Student: I have a nanobody modelled on its target, a DUF2917 domain-containing protein from Deltaproteobacteria bacterium ADurb.Bin510. Residues are numbered straight along each chain. The target is MPEIELKRNQVLRLKPGRYQVHSGCLWLTVRGQDLILEAGASCRLKGPVLAQALSATRLSLRPAPGGLRRLSLRVG
The starting nanobody is QVQLVESGGGLVQAGGSLRLSCAASGSTFSSYRMGWYRQAPGKERELVAAISSLGNVTYYADSVKGRFTISRDNAKNTVYLQMNSLKPEDTAVYYCAALSSYTTYLYWGQGTQVTVSS
How does it sit?

Tutor: Every structure here is modelled, and every change in binding is a prediction, not a measurement. The target's W27 lies at the heart of the interface, touched by the binder's R33 (CDR1) and by A50, V57 and Y59 (CDR2). R33 also hydrogen-bonds to the target's T29 and Q52. V57 reaches D34 and I36, S52 rests against D34, and Y59 covers C25 and L54. From CDR3, L99 lies against V11, L50 and Q52, T104 meets V11 and L12, and Y102's backbone hydrogen-bonds to R13. In the framework, E44 forms a salt bridge with R8, Y37 hydrogen-bonds to Q52, and L47 meets L54.

Student: The first mutant carries R33T in CDR1 and I51L, S52R and L54I in CDR2. What happens?

Tutor: It is predicted to diminish binding sharply, so the starting design remains the reference. The model finds no placement it can trust, so there are no new contacts to read. At stake are R33's contacts with W27, T29 and Q52 and S52's with D34; I51 and L54 only graze the target. Threonine is probably too short to do arginine's job, but four substitutions arrive together.

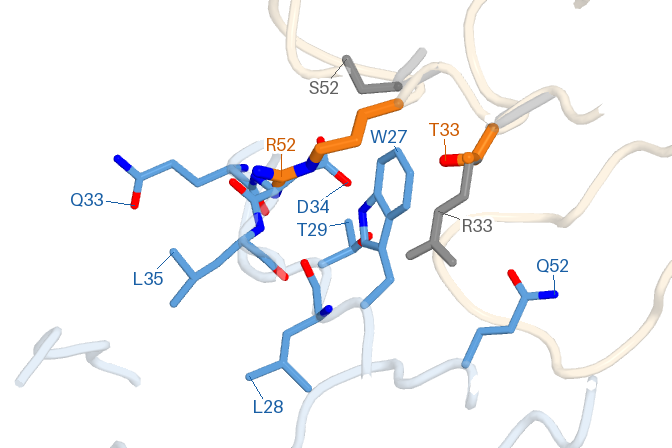
R33T and S52R laid onto the earlier design's pose, with old side chains gray, new ones orange and target residues blue, among them W27, T29, D34 and Q52. Only one of the repeated predictions is pictured each time, with dashes for its possible hydrogen bonds; the discussion ignores those that don't recur across predictions.

Student: What about S52H in CDR2 with S100I in CDR3?

Tutor: The modelled interface deteriorates badly, and the reference is unchanged. Again no dependable pose emerges. S52 sits against the target's D34, while S100 only grazes L50. Both replacements are much bulkier than serine, so crowding is a plausible cause, though the model cannot show it.

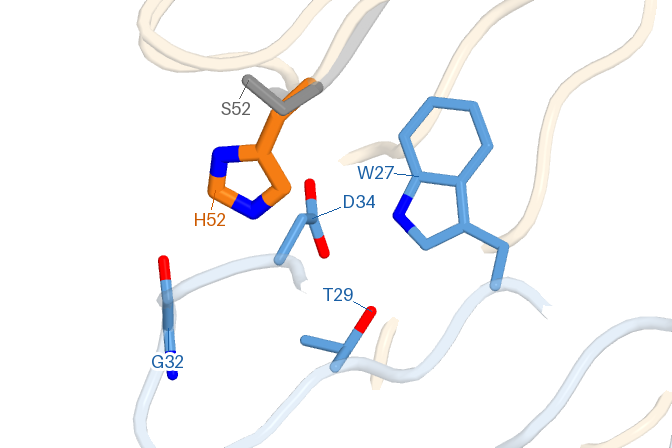
S52H near the target's W27, T29, G32 and D34.

Student: Next come R33K in CDR1, L54R in CDR2, and S101Y and L106Y in CDR3.

Tutor: This mutant is predicted to improve binding, and all four substitutions enter the reference. K33 keeps R33's contacts with W27, T29 and Q52. R54's side chain hydrogen-bonds to the backbone of G32, which L54 merely grazed. Y101 adds a backbone hydrogen bond to R13 and covers T29 and V30. Y106 lies against V11 and hydrogen-bonds to Q52. The larger side chains likely help by reaching more of the target, but the gain can't be divided among them.

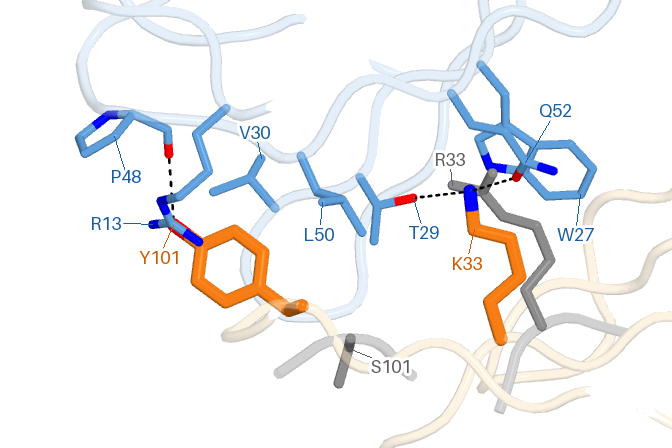
R33K and S101Y beside the target's R13, W27, T29, V30 and Q52.

Student: Now K33L in CDR1 and S53I in CDR2?

Tutor: The pair is predicted to impair binding severely, so K33 and S53 stay. The model loses its confident placement. K33 both covers W27 and hydrogen-bonds to T29 and Q52; leucine's side chain cannot hydrogen-bond, which may matter here. S53 makes only light contact with G32 and D34, so its share in the loss is unclear.

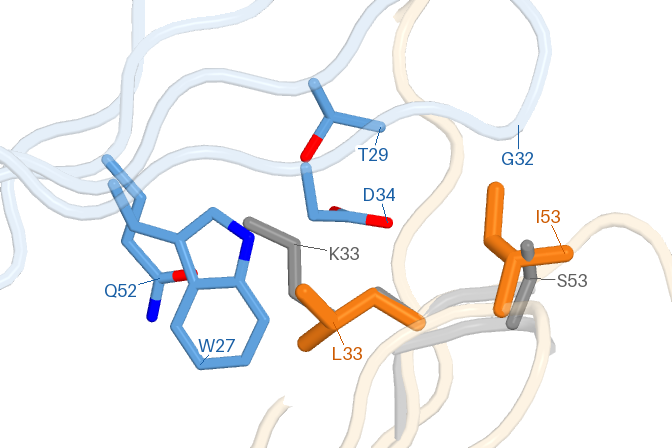
K33L and S53I laid onto the earlier design's pose, near the target's W27, T29, G32, D34 and Q52.

Student: And T103S with Y105Q, both in CDR3?

Tutor: Binding is predicted to improve, and both substitutions join the reference. The contacts don't say why. S103 keeps the same slight touch on R13 and L50 that T103 has, and position 105 has no steady contact with the target before or after.

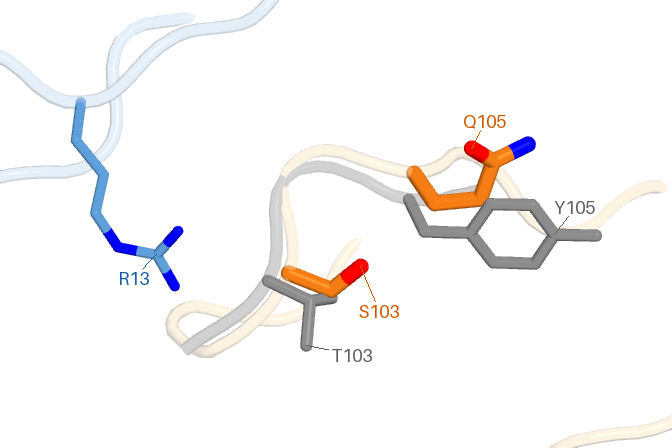
T103S and Y105Q, with the target's R13.

Student: How does the mutant with S52G in CDR2 and Y106N in CDR3 fare?

Tutor: It is predicted to diminish binding, so the reference holds. G52 now only skims W27 and D34. N106 still touches N9 but gives up Y106's contact with V11 and its hydrogen bonds to Q52 and the backbone of N9. R54 also lets go of G32, and L99 of L50. New contacts from R45 to R8 and L47 to the target's L54 don't make up for this. Both new side chains are smaller, which probably explains some of the lost reach.

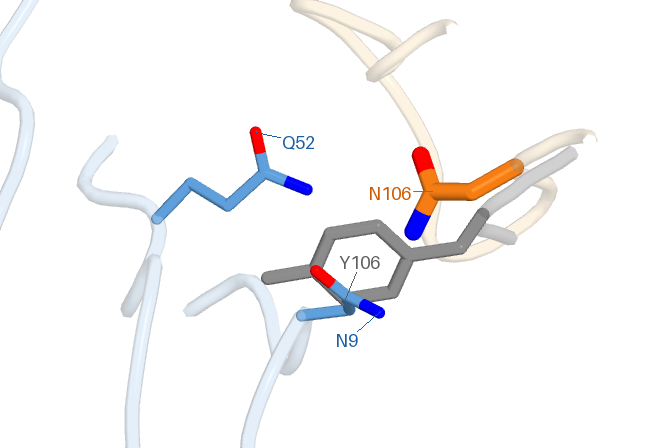
Y106N beside the target's N9 and Q52, with the old binder laid onto the new pose.

Student: Then K33M in CDR1, V57D and Y59K in CDR2, and Y101Q in CDR3?

Tutor: The modelled interface deteriorates heavily, and none of the four is kept. No reliable pose survives. K33, V57 and Y59 all cover W27, and Y101 spans T29, V30 and V49 while hydrogen-bonding to R13 and the backbone of P48. One likely problem is V57D, which brings a negative charge close to the target's own D34, but the substitutions can't be separated.

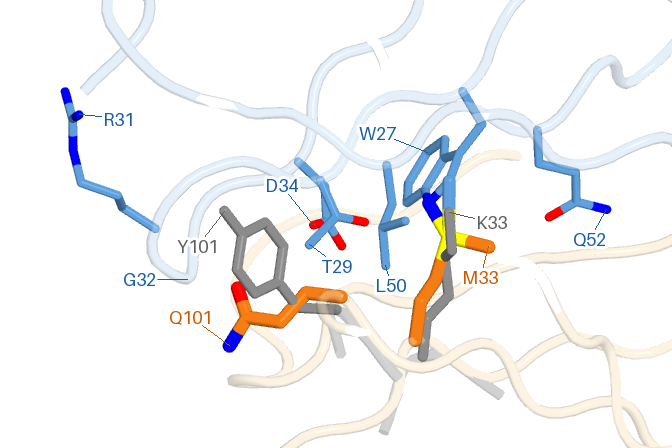
K33M and Y101Q near the target's W27, T29, R31, D34 and Q52.

Student: What do A50W in CDR2 and S100T in CDR3 do?

Tutor: Together they are predicted to boost binding strongly, and both enter the reference. W50 covers Q52 as well as W27, where A50 met W27 alone. T100 still just skims L50. Elsewhere, Y37 hydrogen-bonds to N9 and lies against it, and L47 meets the target's L54. Some contacts go, including K33's hydrogen bond to T29. A broad aromatic beside W27 is the likelier source of the gain, though neither substitution is tested alone.

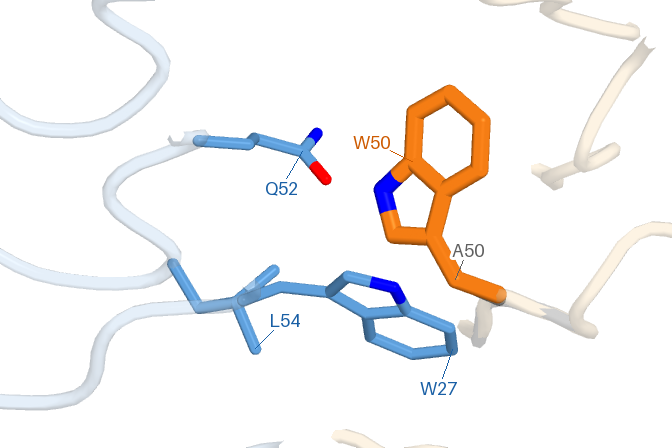
A50W beside the target's W27, Q52 and L54.

Student: Two more in CDR2: S52T and V57L.

Tutor: The pair is predicted to impair binding greatly, so S52 and V57 remain. T52 keeps its contacts with W27 and D34. L57 holds on to I36 but loses W27 and D34, while K33 regains its hydrogen bond to T29. The larger leucine may fit less well than valine, yet these modest shifts don't fully account for so large a drop.

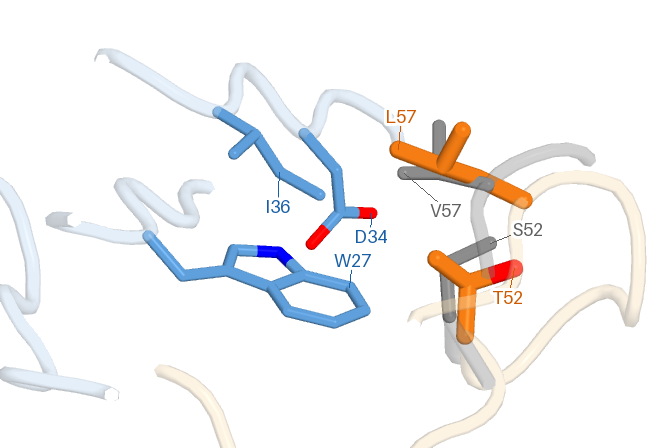
S52T and V57L near the target's W27, D34 and I36.

Student: How about Y59D in CDR2 and Y102F in CDR3?

Tutor: Binding is predicted to diminish greatly, and the reference stands. Y59 covers C25, W27, I36 and L54; D59 keeps only L54 and forms a salt bridge with R8. Meanwhile E44 loses its own salt bridge with R8, so one charge pair seems to replace another while aromatic cover disappears. F102 gains a backbone hydrogen bond to R13, which does not rescue the mutant.

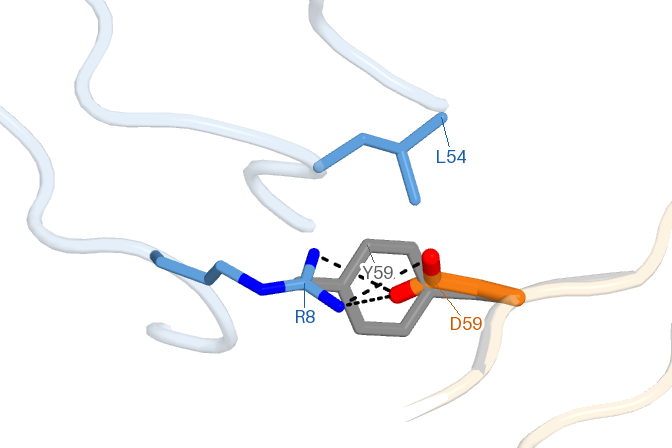
Y59D beside the target's R8 and L54, with the old binder laid onto the new pose.

Student: The next mutant has K33R in CDR1, R54L in CDR2, and L99I and Y106L in CDR3.

Tutor: It is predicted to impair binding by a wide margin, so nothing carries forward. R33 matches K33's contacts with W27 and Q52. I99 keeps V11 but swaps Q52 for L50. The clearer losses are at R54, whose hydrogen bond to G32's backbone goes, and at Y106, which keeps V11 but loses N9 and Q52. Leucine's side chain can't hydrogen-bond, a likely weakness at both places.

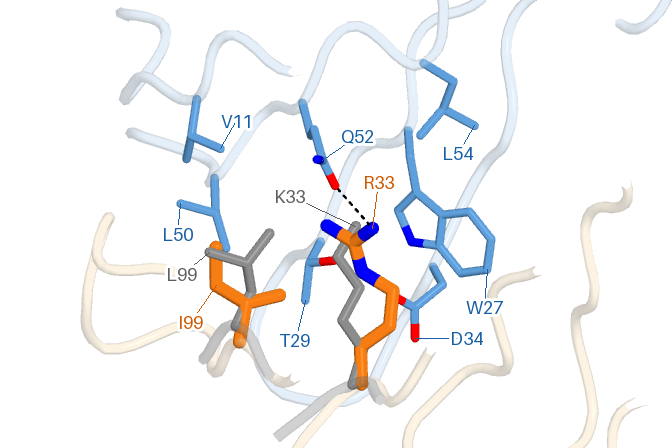
K33R and L99I near the target's V11, W27, L50 and Q52.

Student: And V57S in CDR2 with L99E in CDR3?

Tutor: The modelled interface deteriorates severely, leaving the reference as it is. There is no trustworthy pose to inspect. V57 lies against W27, D34 and I36, and L99 against V11 and Q52. Serine and glutamate are both more polar than what they replace, probably a poor match for the greasy V11 and I36.

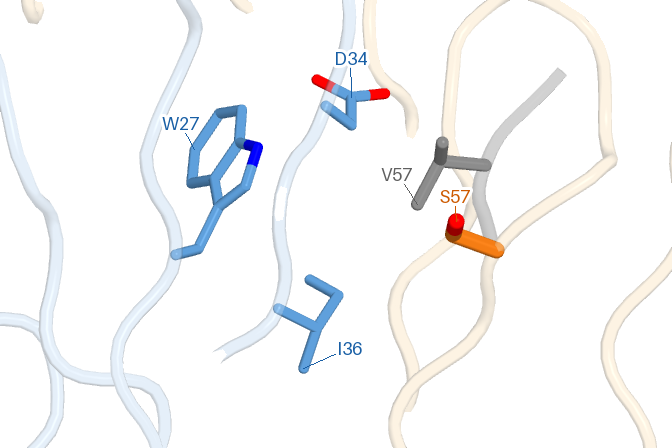
V57S beside the target's W27, D34 and I36.

Student: K33R returns, this time with T100G in CDR3.

Tutor: This mutant is predicted to diminish binding, so K33 and T100 stay. The contacts explain little. R33 keeps W27 and Q52 and even adds a hydrogen bond to T29, while G100 skims L50 just as T100 does. The one recorded loss is Y101's contact with R31. Glycine may loosen the CDR3 loop, but that is only a guess.

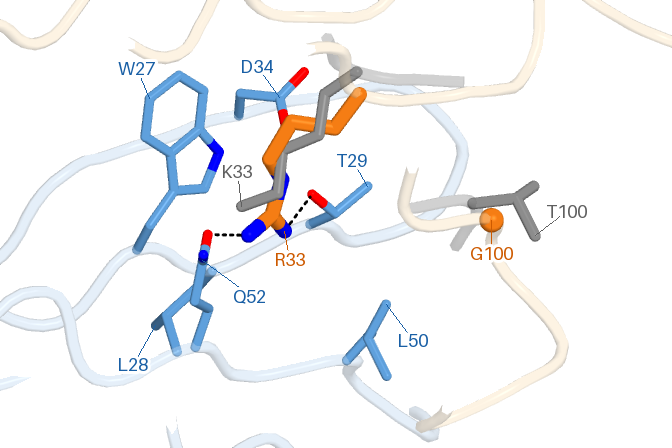
K33R and T100G near the target's W27, T29, L50 and Q52.

Student: What of R54M in CDR2 with L99F, Y102L and S103L in CDR3?

Tutor: Binding is predicted to fall away, diminishing greatly, and the reference is untouched. The model settles on no pose. R54 hydrogen-bonds to G32's backbone and L99 covers V11 and Q52, whereas Y102 and S103 touch the target only lightly. Methionine lacks arginine's charge and hydrogen-bonding groups, a plausible part of the trouble among four changes.

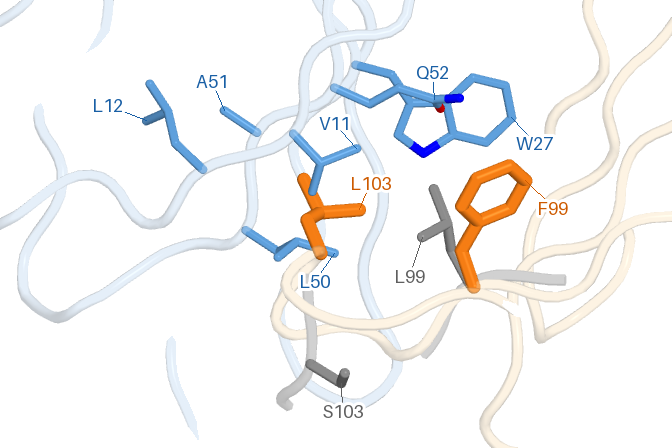
L99F and S103L laid onto the earlier design's pose, near the target's V11, L12, L50 and Q52.

Student: Now W50Y in CDR2 and T104Y in CDR3.

Tutor: The pair is predicted to impair binding strongly, so W50 and T104 remain. Y50 still covers W27 and Q52. Y104, however, leaves V11 and L12 for R13 and L50, and Y37 loses its hydrogen bond to N9. Tyrosine's bulk at 104 may force that shift, but a share for the smaller ring at 50 can't be excluded.

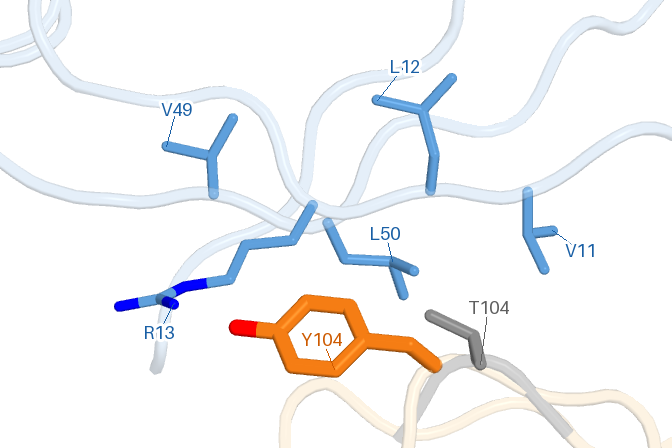
T104Y near the target's V11, L12, R13 and L50.

Student: And W50A with Y106L, in CDR2 and CDR3?

Tutor: The modelled interface deteriorates greatly, and neither is kept. A50 still meets W27 but gives up Q52. L106 holds V11 and loses N9 along with both of Y106's hydrogen bonds. K33 and Y37 gain hydrogen bonds to T29 and Q52, without rescuing the mutant. Losing two large aromatics at once is the probable reason.

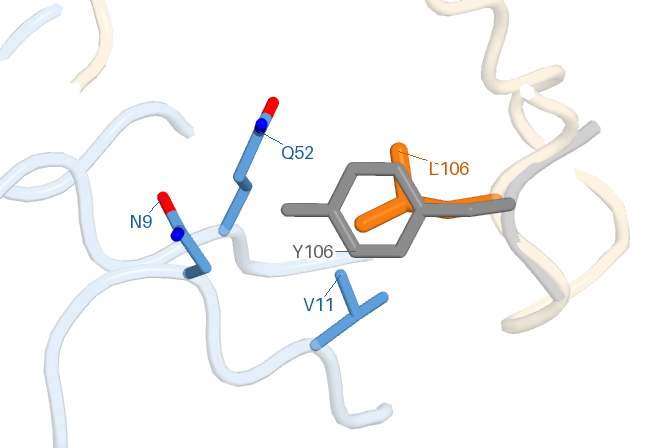
Y106L beside the target's N9, V11 and Q52.

Student: What about L99F and S103Y, both in CDR3?

Tutor: They are predicted to diminish binding severely, so the reference stays put. F99 keeps V11 but trades Q52 for L50, and Y103 loses even S103's light touch on R13 and L50. Around them, W50 leaves Q52, T104 leaves V11, and Y101 leaves R31 for L50. The added bulk probably disturbs its neighbours.

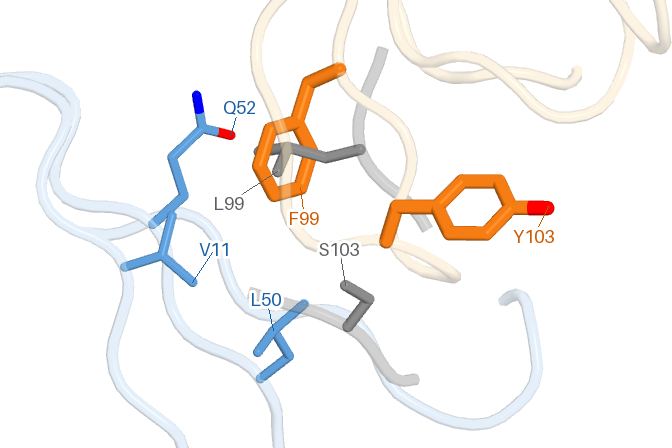
L99F and S103Y near the target's V11, L50 and Q52.

Student: So which design comes out on top?

Tutor: The reference that gained A50W and S100T. It also carries R33K, L54R, S101Y, T103S, Y105Q and L106Y, and is predicted to bind far better than the start. Its sequence is QVQLVESGGGLVQAGGSLRLSCAASGSTFSSYKMGWYRQAPGKERELVAWISSRGNVTYYADSVKGRFTISRDNAKNTVYLQMNSLKPEDTAVYYCAALTYYSTQYYWGQGTQVTVSS

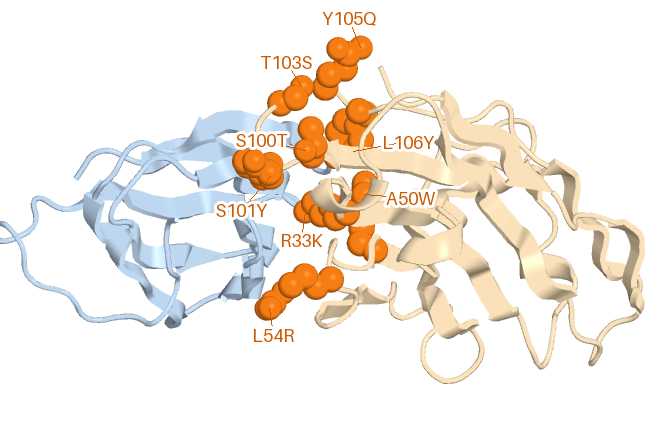
The whole final complex, target in pale blue and binder in pale orange, with the side chains that differ from the start as orange spheres.

Student: What does this target want from a binder, then?

Tutor: Around W27, the predictions favor a broad aromatic at 50, valine at 57 and tyrosine at 59. Position 33 wants a long, positively charged side chain that also reaches Q52; whether lysine truly beats arginine is unsettled. Serine at 52 looks best left alone, since arginine, histidine, glycine and threonine all appear in losing mutants.

At the edges, arginine at 54 suits G32's backbone, and tyrosine at 106 serves N9, V11 and Q52 together. Tyrosine at 101 covers T29, V30 and R31. Leucine at 99 and threonine at 104 suit the greasy patch around V11. Framework residues Y37, E44 and L47 support N9, R8 and L54, but are never varied.

What to avoid, on these predictions, is acid at 57, 59 or 99, a side chain that can't hydrogen-bond at 33, 54 or 106, and extra bulk at 99 or 104. Keep some doubt, because every substitution is tried in company, so each lesson is a pattern across mutants rather than an isolated effect.